The target is a DinB family protein from Bacteroidota, possibly a single domain of it.

Target sequence: MKIYCQENLNEIKKVLIQLTNDQYAYPSTTLFGATIGQHVRHILEFYQSVFNGLKTKVINYDNRERNLLIETDSAYAIQIIDLINSQLALNIPDESLVLEGNFCAEEGKEMTIQTSFLRELAYCLEHSIHHQALIKVGLLDVNCISYIDETFGLAPATIRYRKICAQ

Starting binder, an 81-residue minibinder: QGESSEEALEEVLEEARETAESKDLSREKKIEIIKVALAYLANQIERAEDEDGPGFGFGFSDDATDAIDILFQMLKKLKKQ

Backbone model:
Amino acid sequence: MKIYCQENLNEIKKVLIQLTNDQYAYPSTTLFGATIGQHVRHILEFYQSVFNGLKTKVINYDNRERNLLIETDSAYAIQIIDLINSQLALNIPDESLVLEGNFCAEEGKEMTIQTSFLRELAYCLEHSIHHQALIKVGLLDVNCISYIDETFGLAPATIRYRKICAQ
Amino acid sequence: QGESSEEALEEVLEEARETAESKDLSREKKIEIIKVALAYLANQIERAEDEDGPGFGFGFSDDATDAIDILFQMLKKLKKQ
């Protein structure tokens, strides 16, 4: 699990190294004004929530610290990726955690469920792939689609399926 | 309408394929129409995430991300002409 998260984050890092901050923070019309940086911030703050949750034994993605510098400064986002990769490289075994949050549109409907460290990392990876599909749309609007390969923003199952069909 | 998300995705892709293969539309018009389809799918994915919240209720779909890529590849091909 941790290696797949690192590989996915490194694919994001490769894109960020090539972007200017104007491209990174460009309001994409195809994304209804959302920016590449906003999607990257979502990805990285979910990982931060998991690692912070190891200390408290509680993960709450709704209460995550939001740092707008992550979404406006691509060099800063790269520093956060490097930090998360270092945390993923630690030999941390799976452990029981509590996921806390409000899954309703109404306020005041907080609940808790049982989860684990590796289960939440798997969620971070899937969440990242979703946002990468949208990042790819943002790259189209800034004419930077050459910064990604053909597998960027695709689920592993889709990549495997396409390999079978390409034979 | 009551269509499943899979039925909605397939309808969008079918219309995009017809647009891409049209002999009556200019390259620029094809690009415009397929970009609208791409924006529609991107919005559907973002709305599904919002409805379930940013946490556990995340509405990720391999079919939706694959559809985004299919439309993206159509646009990439049209821009090379």
């Amino acid at each position: 699990m941790k290696i797949y998260c690192q590989e996915n984050l490194n694919e994001i890092k490769k894109v960020l190294i090539q972007l200017t901050n104007d491209q990174y923070a460009y309001p994409s019309t195809t994304l209804f004004g959302a920016t590449i940086g906003q999607h990257v911030r979502h990805i990285l703050e979910f990982y931060q929530s998991v690692f912070n949750g190891l200390k408290t034994k509680v993960i709450n993605y709704d209460n995550r610290e939001r740092n707008l510098l992550i979404e406006t400064d691509s060099a800063y986002a790269i520093q956060i990726i490097d930090l998360i990769n270092s945390q993923l490289a630690l030999n941390i075994p799976d452990e029981s955690l509590v996921l806390e949050g409000n899954f309703c549109a109404e306020e005041g409907k907080e609940m808790t469920i049982q989860t684990s460290f590796l289960r939440e990392l798997a969620y971070c990876l899937e969440h990242s792939i979703h946002h990468q599909a949208l990042i790819k749309v943002g790259l189209l609007d800034v004419n930077c689609i050459s910064y990604i390969d053909e597998t960027f923003g695709l689920a592993p199952a889709t990549i495997r399926y396409r390999k079978i069909c390409a034979q | 309408q009551g269509e499943s998300s899979e039925e909605a995705l397939e309808e969008v892709l079918e219309e995009a394929r017809e647009t891409a293969e049209s002999k009556d539309l200019s390259r620029e018009k094809k690009i415009e129409i397929i970009k609208v389809a791409l924006a529609y799918l991107a919005n559907q994915i973002e709305r599904a995430e919002d409805e379930d919240g940013p946490g556990f209720g995340f509405g990720f779909s391999d079919d939706a991300t694959d559809a985004i890529d299919i439309l993206f590849q159509m646009l990439k091909k049209l821009k090379k002409q």

The site centers on a helical stretch of the target running from His127 to Asp141, flanked by the Thr30–Phe32 loop and the region from Ile145 to Arg162. The binder meets it mainly with helices 2 and 3.

All structures and binding effects here come from computation, not experiment. Each mutant is built on the best design so far and compared with it. Mutated residues are the binder's, and the residues they touch are the target's.

## Mutant 1

Problem: Asp66 touches Thr158 and forms a salt bridge with Arg162, while Lys79 rests on Leu140. Is Asp66Tyr + Lys79Arg predicted to raise, lower or preserve binding?

Solution: To preserve it, so the starting design stays. Tyr66 lies against Thr158 and Tyr161, and Arg79 adds a hydrogen bond to Leu140's backbone. These may offset the lost salt bridge.

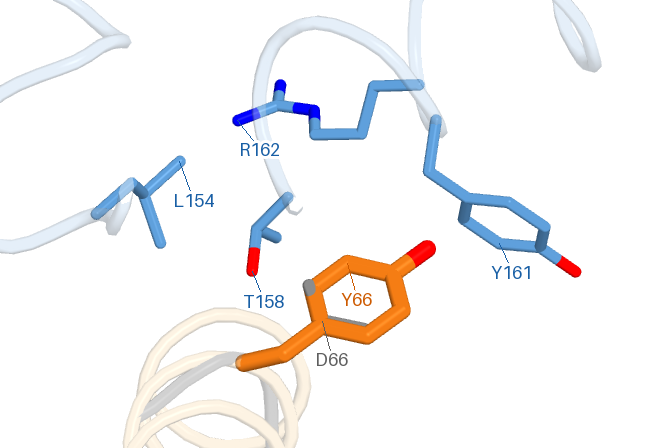
Asp66Tyr near Thr158, Tyr161 and Arg162, with the old side chain gray, the new one orange and target residues blue. Only one of the repeated predictions is pictured each time, with dashes for its possible hydrogen bonds; some don't hold up in repeat predictions, and the text doesn't count them.

## Mutant 2

Problem: In the binder's loop, Pro54 grazes the target's Asp62, and Phe58 grazes His127. How does Pro54Gln + Phe58His fare in prediction?

Solution: About equally, and it is not kept. Gln54 reaches Leu99 and Phe103, and His58 meets Tyr123 and His130. Contacts elsewhere both form and break, suggesting an even trade.

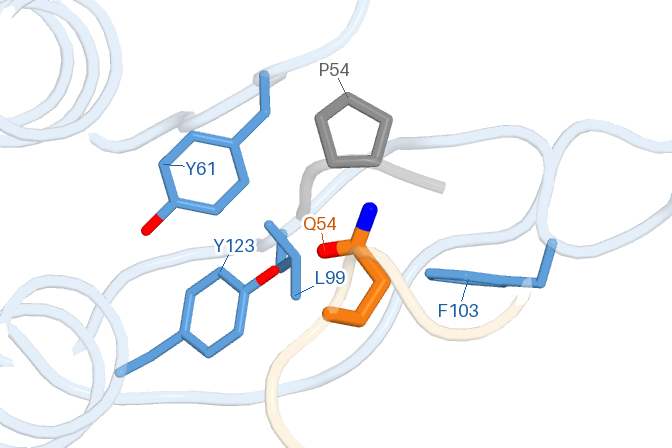
Pro54Gln near the target's Leu99 and Phe103, with the old binder overlaid on the new pose.

## Mutant 3

Problem: Asn43 lies against Phe32, and Phe58 skims His127. Is Asn43Asp + Phe58Val expected to gain affinity?

Solution: No, predicted affinity is about unchanged, and neither mutation is kept. Asp43, similar in shape to asparagine, retains Phe32, while Val58 only brushes Glu126 and His130.

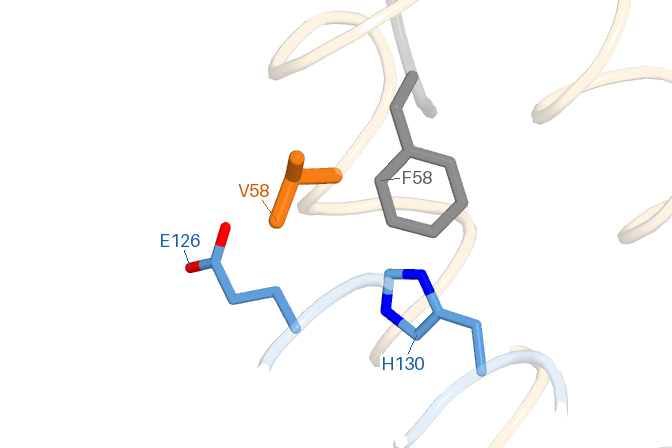
Phe58Val near Glu126 and His130, with the old binder overlaid on the new pose.

## Mutant 4

Problem: Glu46 touches Leu134, and Glu49 hydrogen-bonds to His131. Could Glu46Ile + Glu49Leu cost the binder some grip?

Solution: No, the modelled grip stays much as before, and the starting design remains. Ile46 keeps Leu134, and Leu49 covers His130 and His131. Nonpolar contact apparently can replace the hydrogen bond.

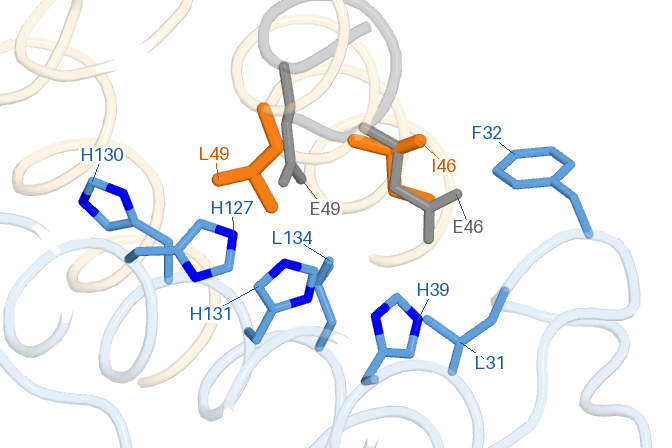
Glu46Ile + Glu49Leu near His130, His131 and Leu134.

## Mutant 5

Problem: Glu49 bonds to His131 and Lys79 touches Leu140. Asp66 and Asp69 both pair with Arg162, and Asp69 also with Lys136. Does Glu49His + Asp66Glu + Asp69Trp + Lys79Val lose affinity?

Solution: Yes, the predicted loss is large, and the mutant is dropped. No reliable bound structure emerges. Replacing a doubly paired acid with bulky tryptophan is a plausible cause, but any of the four could contribute.

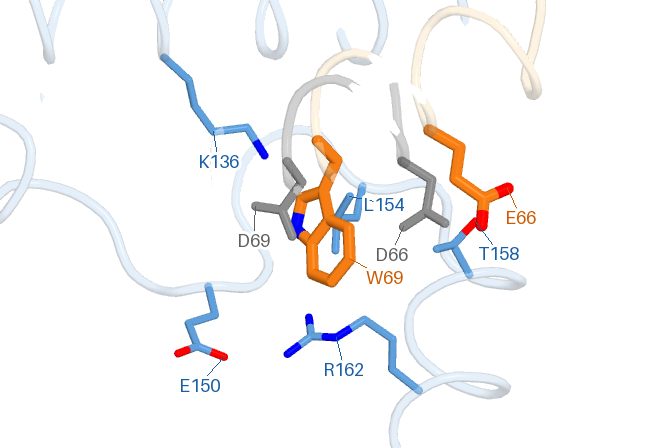
Asp66Glu + Asp69Trp near Lys136, Thr158 and Arg162.

## Mutant 6

Problem: Loop residue Gly53 and helix 3's Ser61 have no lasting contacts. Gly55 grazes the target's Phe46, Asp62 and Tyr123, and Leu75 rests on Leu140. Does Gly53Pro + Gly55Gln + Ser61Phe + Leu75Ile raise, lower or preserve predicted binding?

Solution: It raises it, and all four mutations carry forward. Phe61 settles on His130 as the binder's Phe60 leaves it. Ile75 keeps Leu140, Gln55 brushes Phe103, and Pro53 makes no steady contact. The new ring contact may help, as may a stiffer loop with fewer glycines, but neither is isolated.

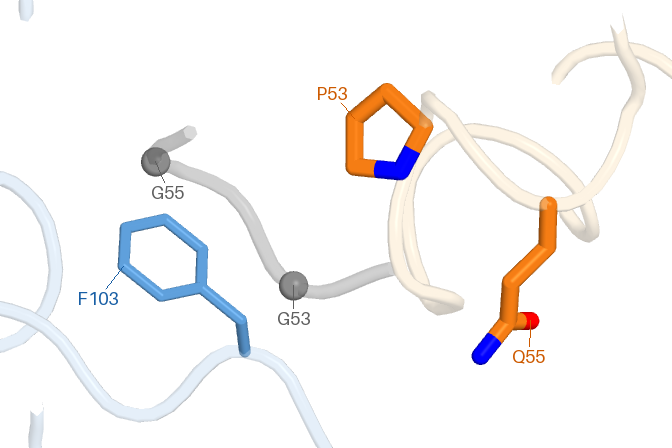
Gly53Pro + Gly55Gln with the target's Phe103, the old binder overlaid on the new pose.

## Mutant 7

Problem: The binder's Asp62 sits near Glu126, another negative charge. How does Asp62Asn compare in prediction?

Solution: About equally, so Asp62 stays. Neutral Asn62 only skims Glu126 and His130. The repulsion it removes was probably mild.

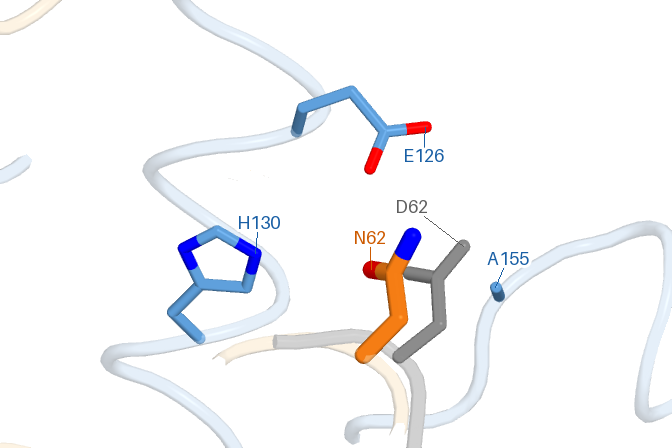
Asp62Asn near Glu126, His130 and Ala155.

## Mutant 8

Problem: Ala39 in helix 2 fits against Thr30 and Phe32, and Lys76 lies on Ile145. Is Ala39Pro + Lys76Tyr a predicted gain in affinity?

Solution: No, computed affinity falls sharply, and the pair is discarded. The binder's placement becomes uncertain. Proline lacks the backbone NH that a helix needs and may distort helix 2, though Tyr76 could share the blame.

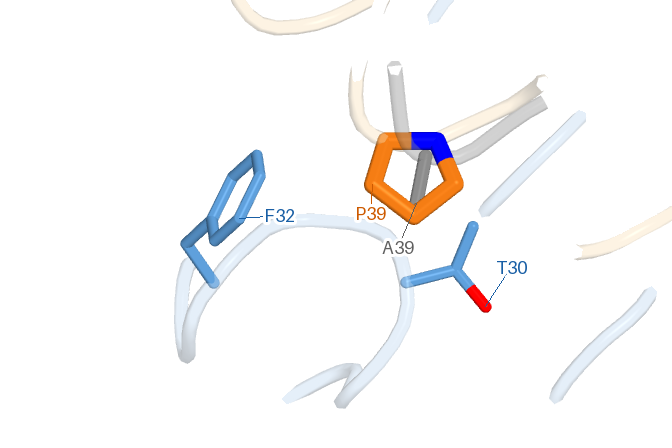
Ala39Pro beside Thr30 and Phe32.

## Mutant 9

Problem: Ala39 touches Thr30 and Phe32, and Thr65 touches Ala133. Could Ala39Ile + Thr65Ser weaken the grip?

Solution: Yes, the predicted grip loosens greatly, so neither is kept. The model finds no dependable docking position. Branched isoleucine may crowd the target's loop, while serine gives up a methyl group near Ala133.

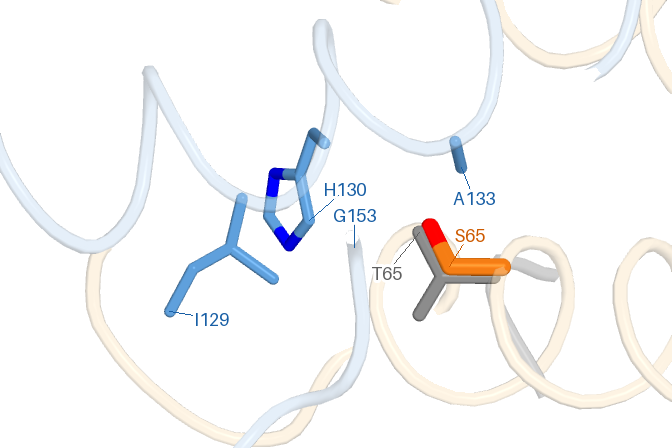
Thr65Ser near Ile129, His130 and Ala133.

## Mutant 10

Problem: Ala39 faces the Thr30–Phe32 loop, and Lys76 contacts Ile145. Does Ala39Trp + Lys76Asn lose affinity?

Solution: Yes, much of the predicted affinity goes, leaving no trustworthy pose, and the mutant is set aside. Three replacements of Ala39 now share this result, suggesting a tight space, although each comes with a second mutation.

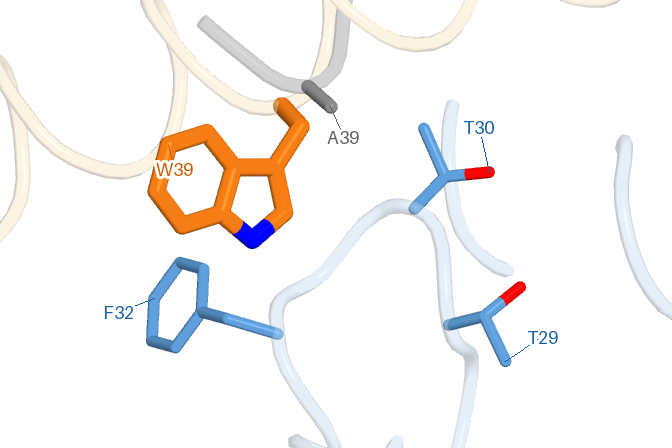
Ala39Trp beside Thr29, Thr30 and Phe32.

## Mutant 11

Problem: Thr65 in helix 3 rests on Ala133. Is Thr65Glu expected to raise, lower or preserve binding?

Solution: To preserve it, so Thr65 stays. The longer Glu65 spans Ile129, His130 and Ala133 and hydrogen-bonds to His130. The binder's Ile68 loses Ala133, perhaps cancelling the benefit.

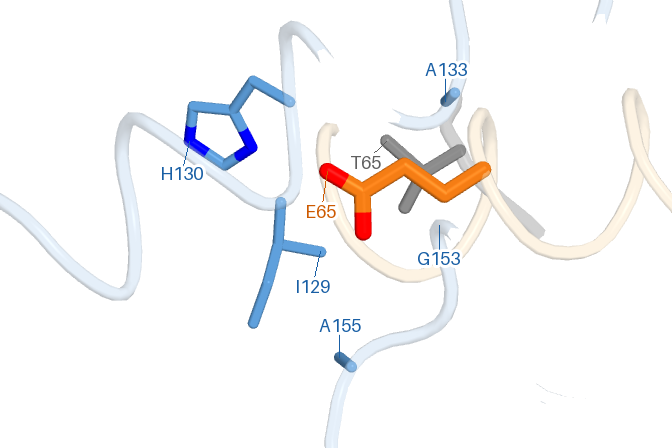
Thr65Glu near Ile129, His130 and Ala133.

## Mutant 12

Problem: Ile68 in helix 3 lies against Ala133. How does Ile68Thr fare in prediction?

Solution: It fares worse, and isoleucine stays. Thr68 hardly reaches Ala133 and Val137. A smaller, polar side chain probably covers this nonpolar patch poorly.

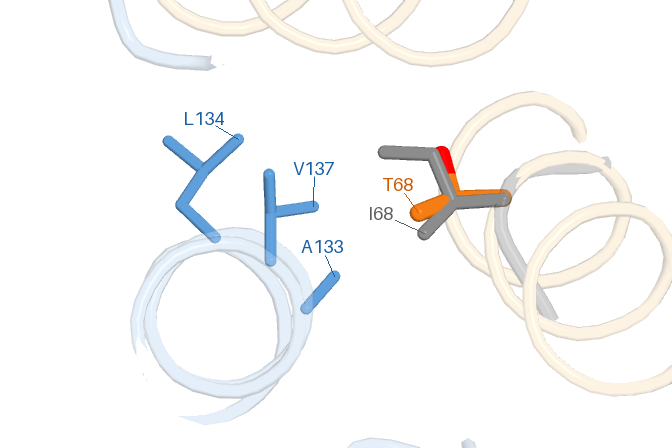
Ile68Thr near Ala133, Leu134 and Val137.

## Mutant 13

Problem: Ala42 grazes Thr30, Leu31 and Leu134, while Glu46 touches Leu134 and hydrogen-bonds to His39. Gln55 skims Phe103, and Lys79 skims Leu140 and Asn143. Does Ala42Gln + Glu46Tyr + Gln55Ile + Lys79Asn gain affinity?

Solution: No, predicted affinity drops steeply, and all four are dropped. Gln42 presses on Leu31 and Leu134, and Tyr46 meets His39 and His131 without the hydrogen bond. Ile55 and Asn79 touch little or nothing. Crowding along helix 2 is possible, but the contacts do not clearly explain so large a loss.

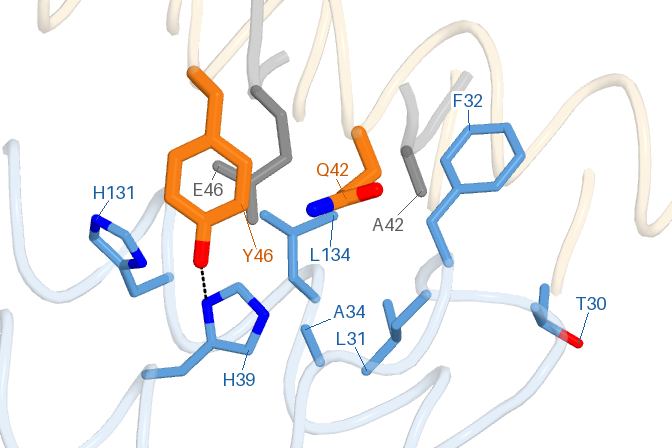
Ala42Gln + Glu46Tyr near the target's Leu31, His39, His131 and Leu134.

## Mutant 14

Problem: Leu38 brushes Thr30, Val137 and Leu140, and Asp52 brushes Phe103. Glu46 contacts His39 and Leu134, and Ile68 contacts Ala133. Could Leu38Phe + Glu46Ser + Asp52Phe + Ile68Thr cost some grip?

Solution: Yes, the modelled grip loosens severely, and the mutant is abandoned. No convincing complex is predicted. Ile68Thr is unfavorable alone, and the other mutations probably add to the damage.

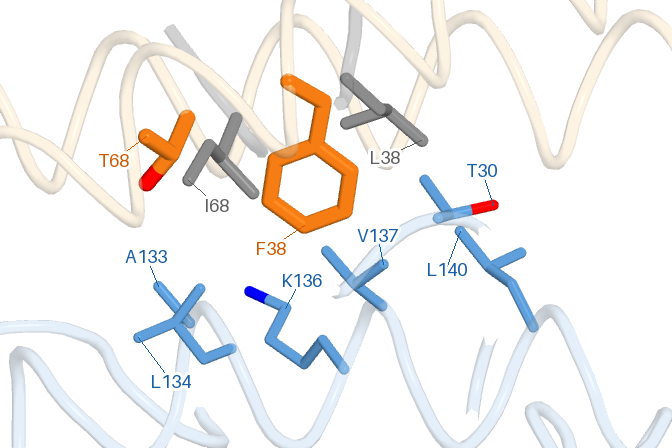
Leu38Phe + Ile68Thr near Thr30, Ala133, Val137 and Leu140.

## Mutant 15

Problem: The binder's Asp62 still neighbors the like-charged Glu126. Does Asp62Tyr lose affinity?

Solution: No, predicted affinity is preserved, and Asp62 stays. Tyr62 hydrogen-bonds to Glu126 and lies against Ala155. With aspartate, asparagine and tyrosine all comparable, this position seems permissive.

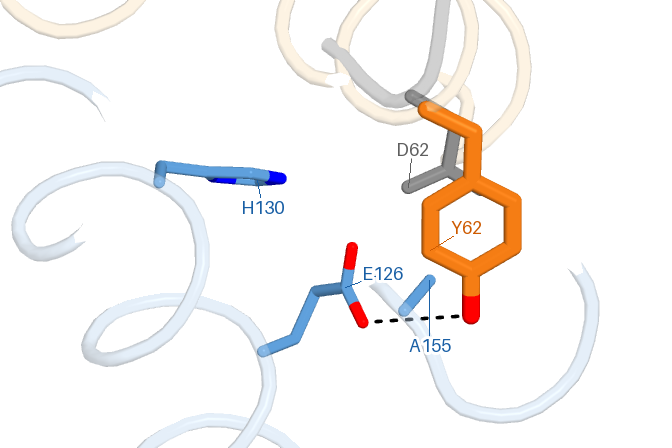
Asp62Tyr near Glu126, His130 and Ala155.

## Mutant 16

Problem: Glu49 hydrogen-bonds to His127 and His131, while Pro54 has no stable partner. Does Glu49Met + Pro54Leu raise, lower or preserve computed binding?

Solution: It raises it, and both mutations are kept. Met49 lies against His131, and Leu54 reaches Phe103 and Ile113, though the binder's Ile68 loses Ala133. Added nonpolar contact may outweigh the lost hydrogen bonds, but the credit cannot be divided.

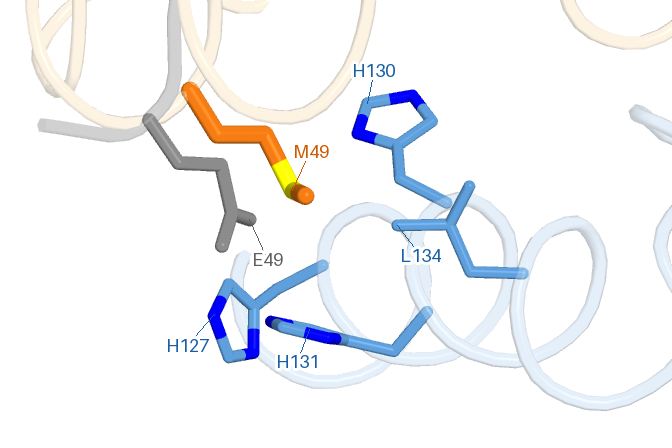
Glu49Met near His127, His130 and His131.

## Mutant 17

Problem: Ala64 in helix 3 makes no steady contact with the target. How does Ala64Ile compare in prediction?

Solution: About equally, so alanine stays. Ile64 finds no partner either, and its extra bulk presumably goes unused.

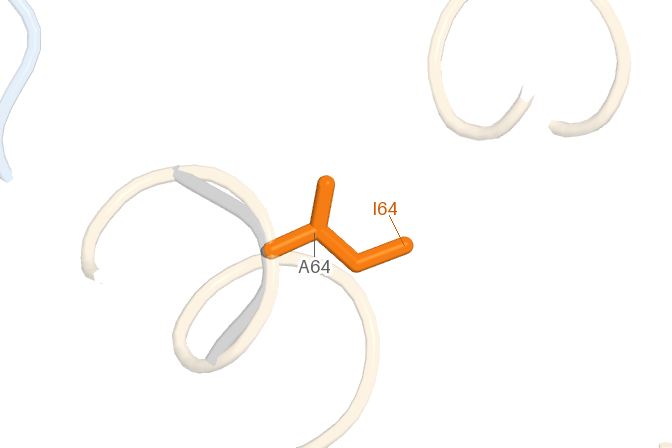
Ala64Ile, with no target residue near enough to show.

## Mutant 18

Problem: Thr65 now touches both His130 and Ala133. Is Thr65Glu a gain-of-affinity mutation in this design?

Solution: Yes, predicted affinity improves, and Glu65 is kept. It again spans Ile129, His130 and Ala133 and bonds to His130, which the binder's Met49 now touches too. Meanwhile, the binder's Leu54 leaves Phe103, and its Gln73 and Lys76 release Glu150. The same mutation was neutral in mutant 11, so its value seems to depend on the surrounding sequence, perhaps on Met49.

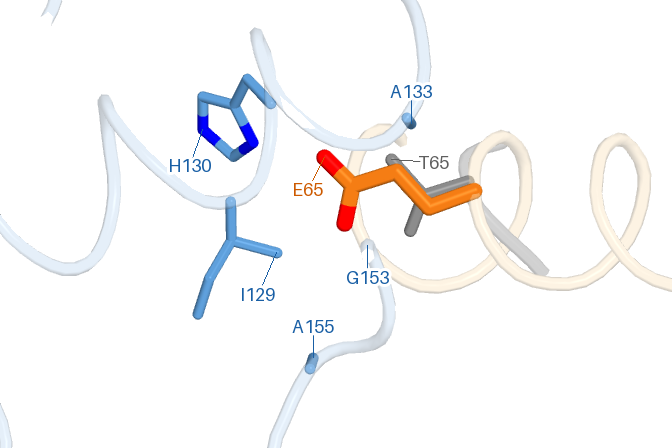
Thr65Glu beside Ile129, His130 and Ala133.

## What the target wants

Mutant 18 is the best design overall, predicted to bind far better than the start, with a confidently modelled interface. It carries Glu49Met + Gly53Pro + Pro54Leu + Gly55Gln + Ser61Phe + Thr65Glu + Leu75Ile.

Final sequence: QGESSEEALEEVLEEARETAESKDLSREKKIEIIKVALAYLANQIERAMDEDPLQFGFGFFDDAEDAIDILFQMIKKLKKQ

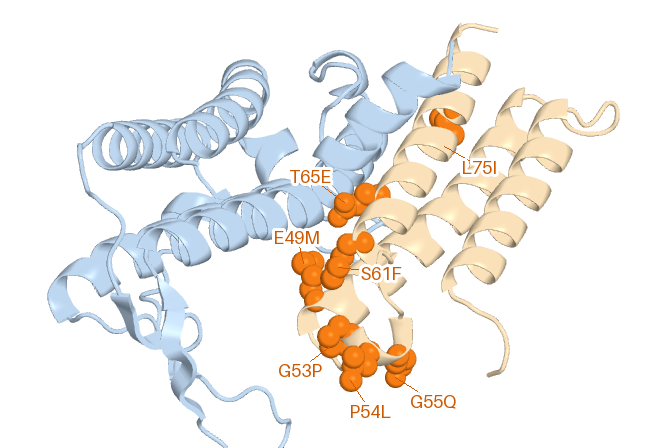
The final complex, with the target pale blue, the binder pale orange and the mutated side chains as orange spheres.

The predictions favor surrounding the target's His130 with a flexible nonpolar side chain at binder position 49, an aromatic ring at 61 and a hydrogen-bonding glutamate at 65. They also favor a hydrophobic face on helix 3, with the binder's Ile68, Phe72 and Ile75 covering the target's Val137, Leu140, Ile145 and Ile148.

Charges complete the modelled interface. The binder's Lys35 pairs with Asp141, and its Asp69 with Lys136 and Arg162. Its Asp66 also pairs with Arg162 but appears replaceable, as do the residues at binder positions 62 and 64.

The predictions argue against a small polar residue at binder position 68. Less certainly, since these mutations never come alone, they discourage bulk or proline at 39 and tryptophan at 69.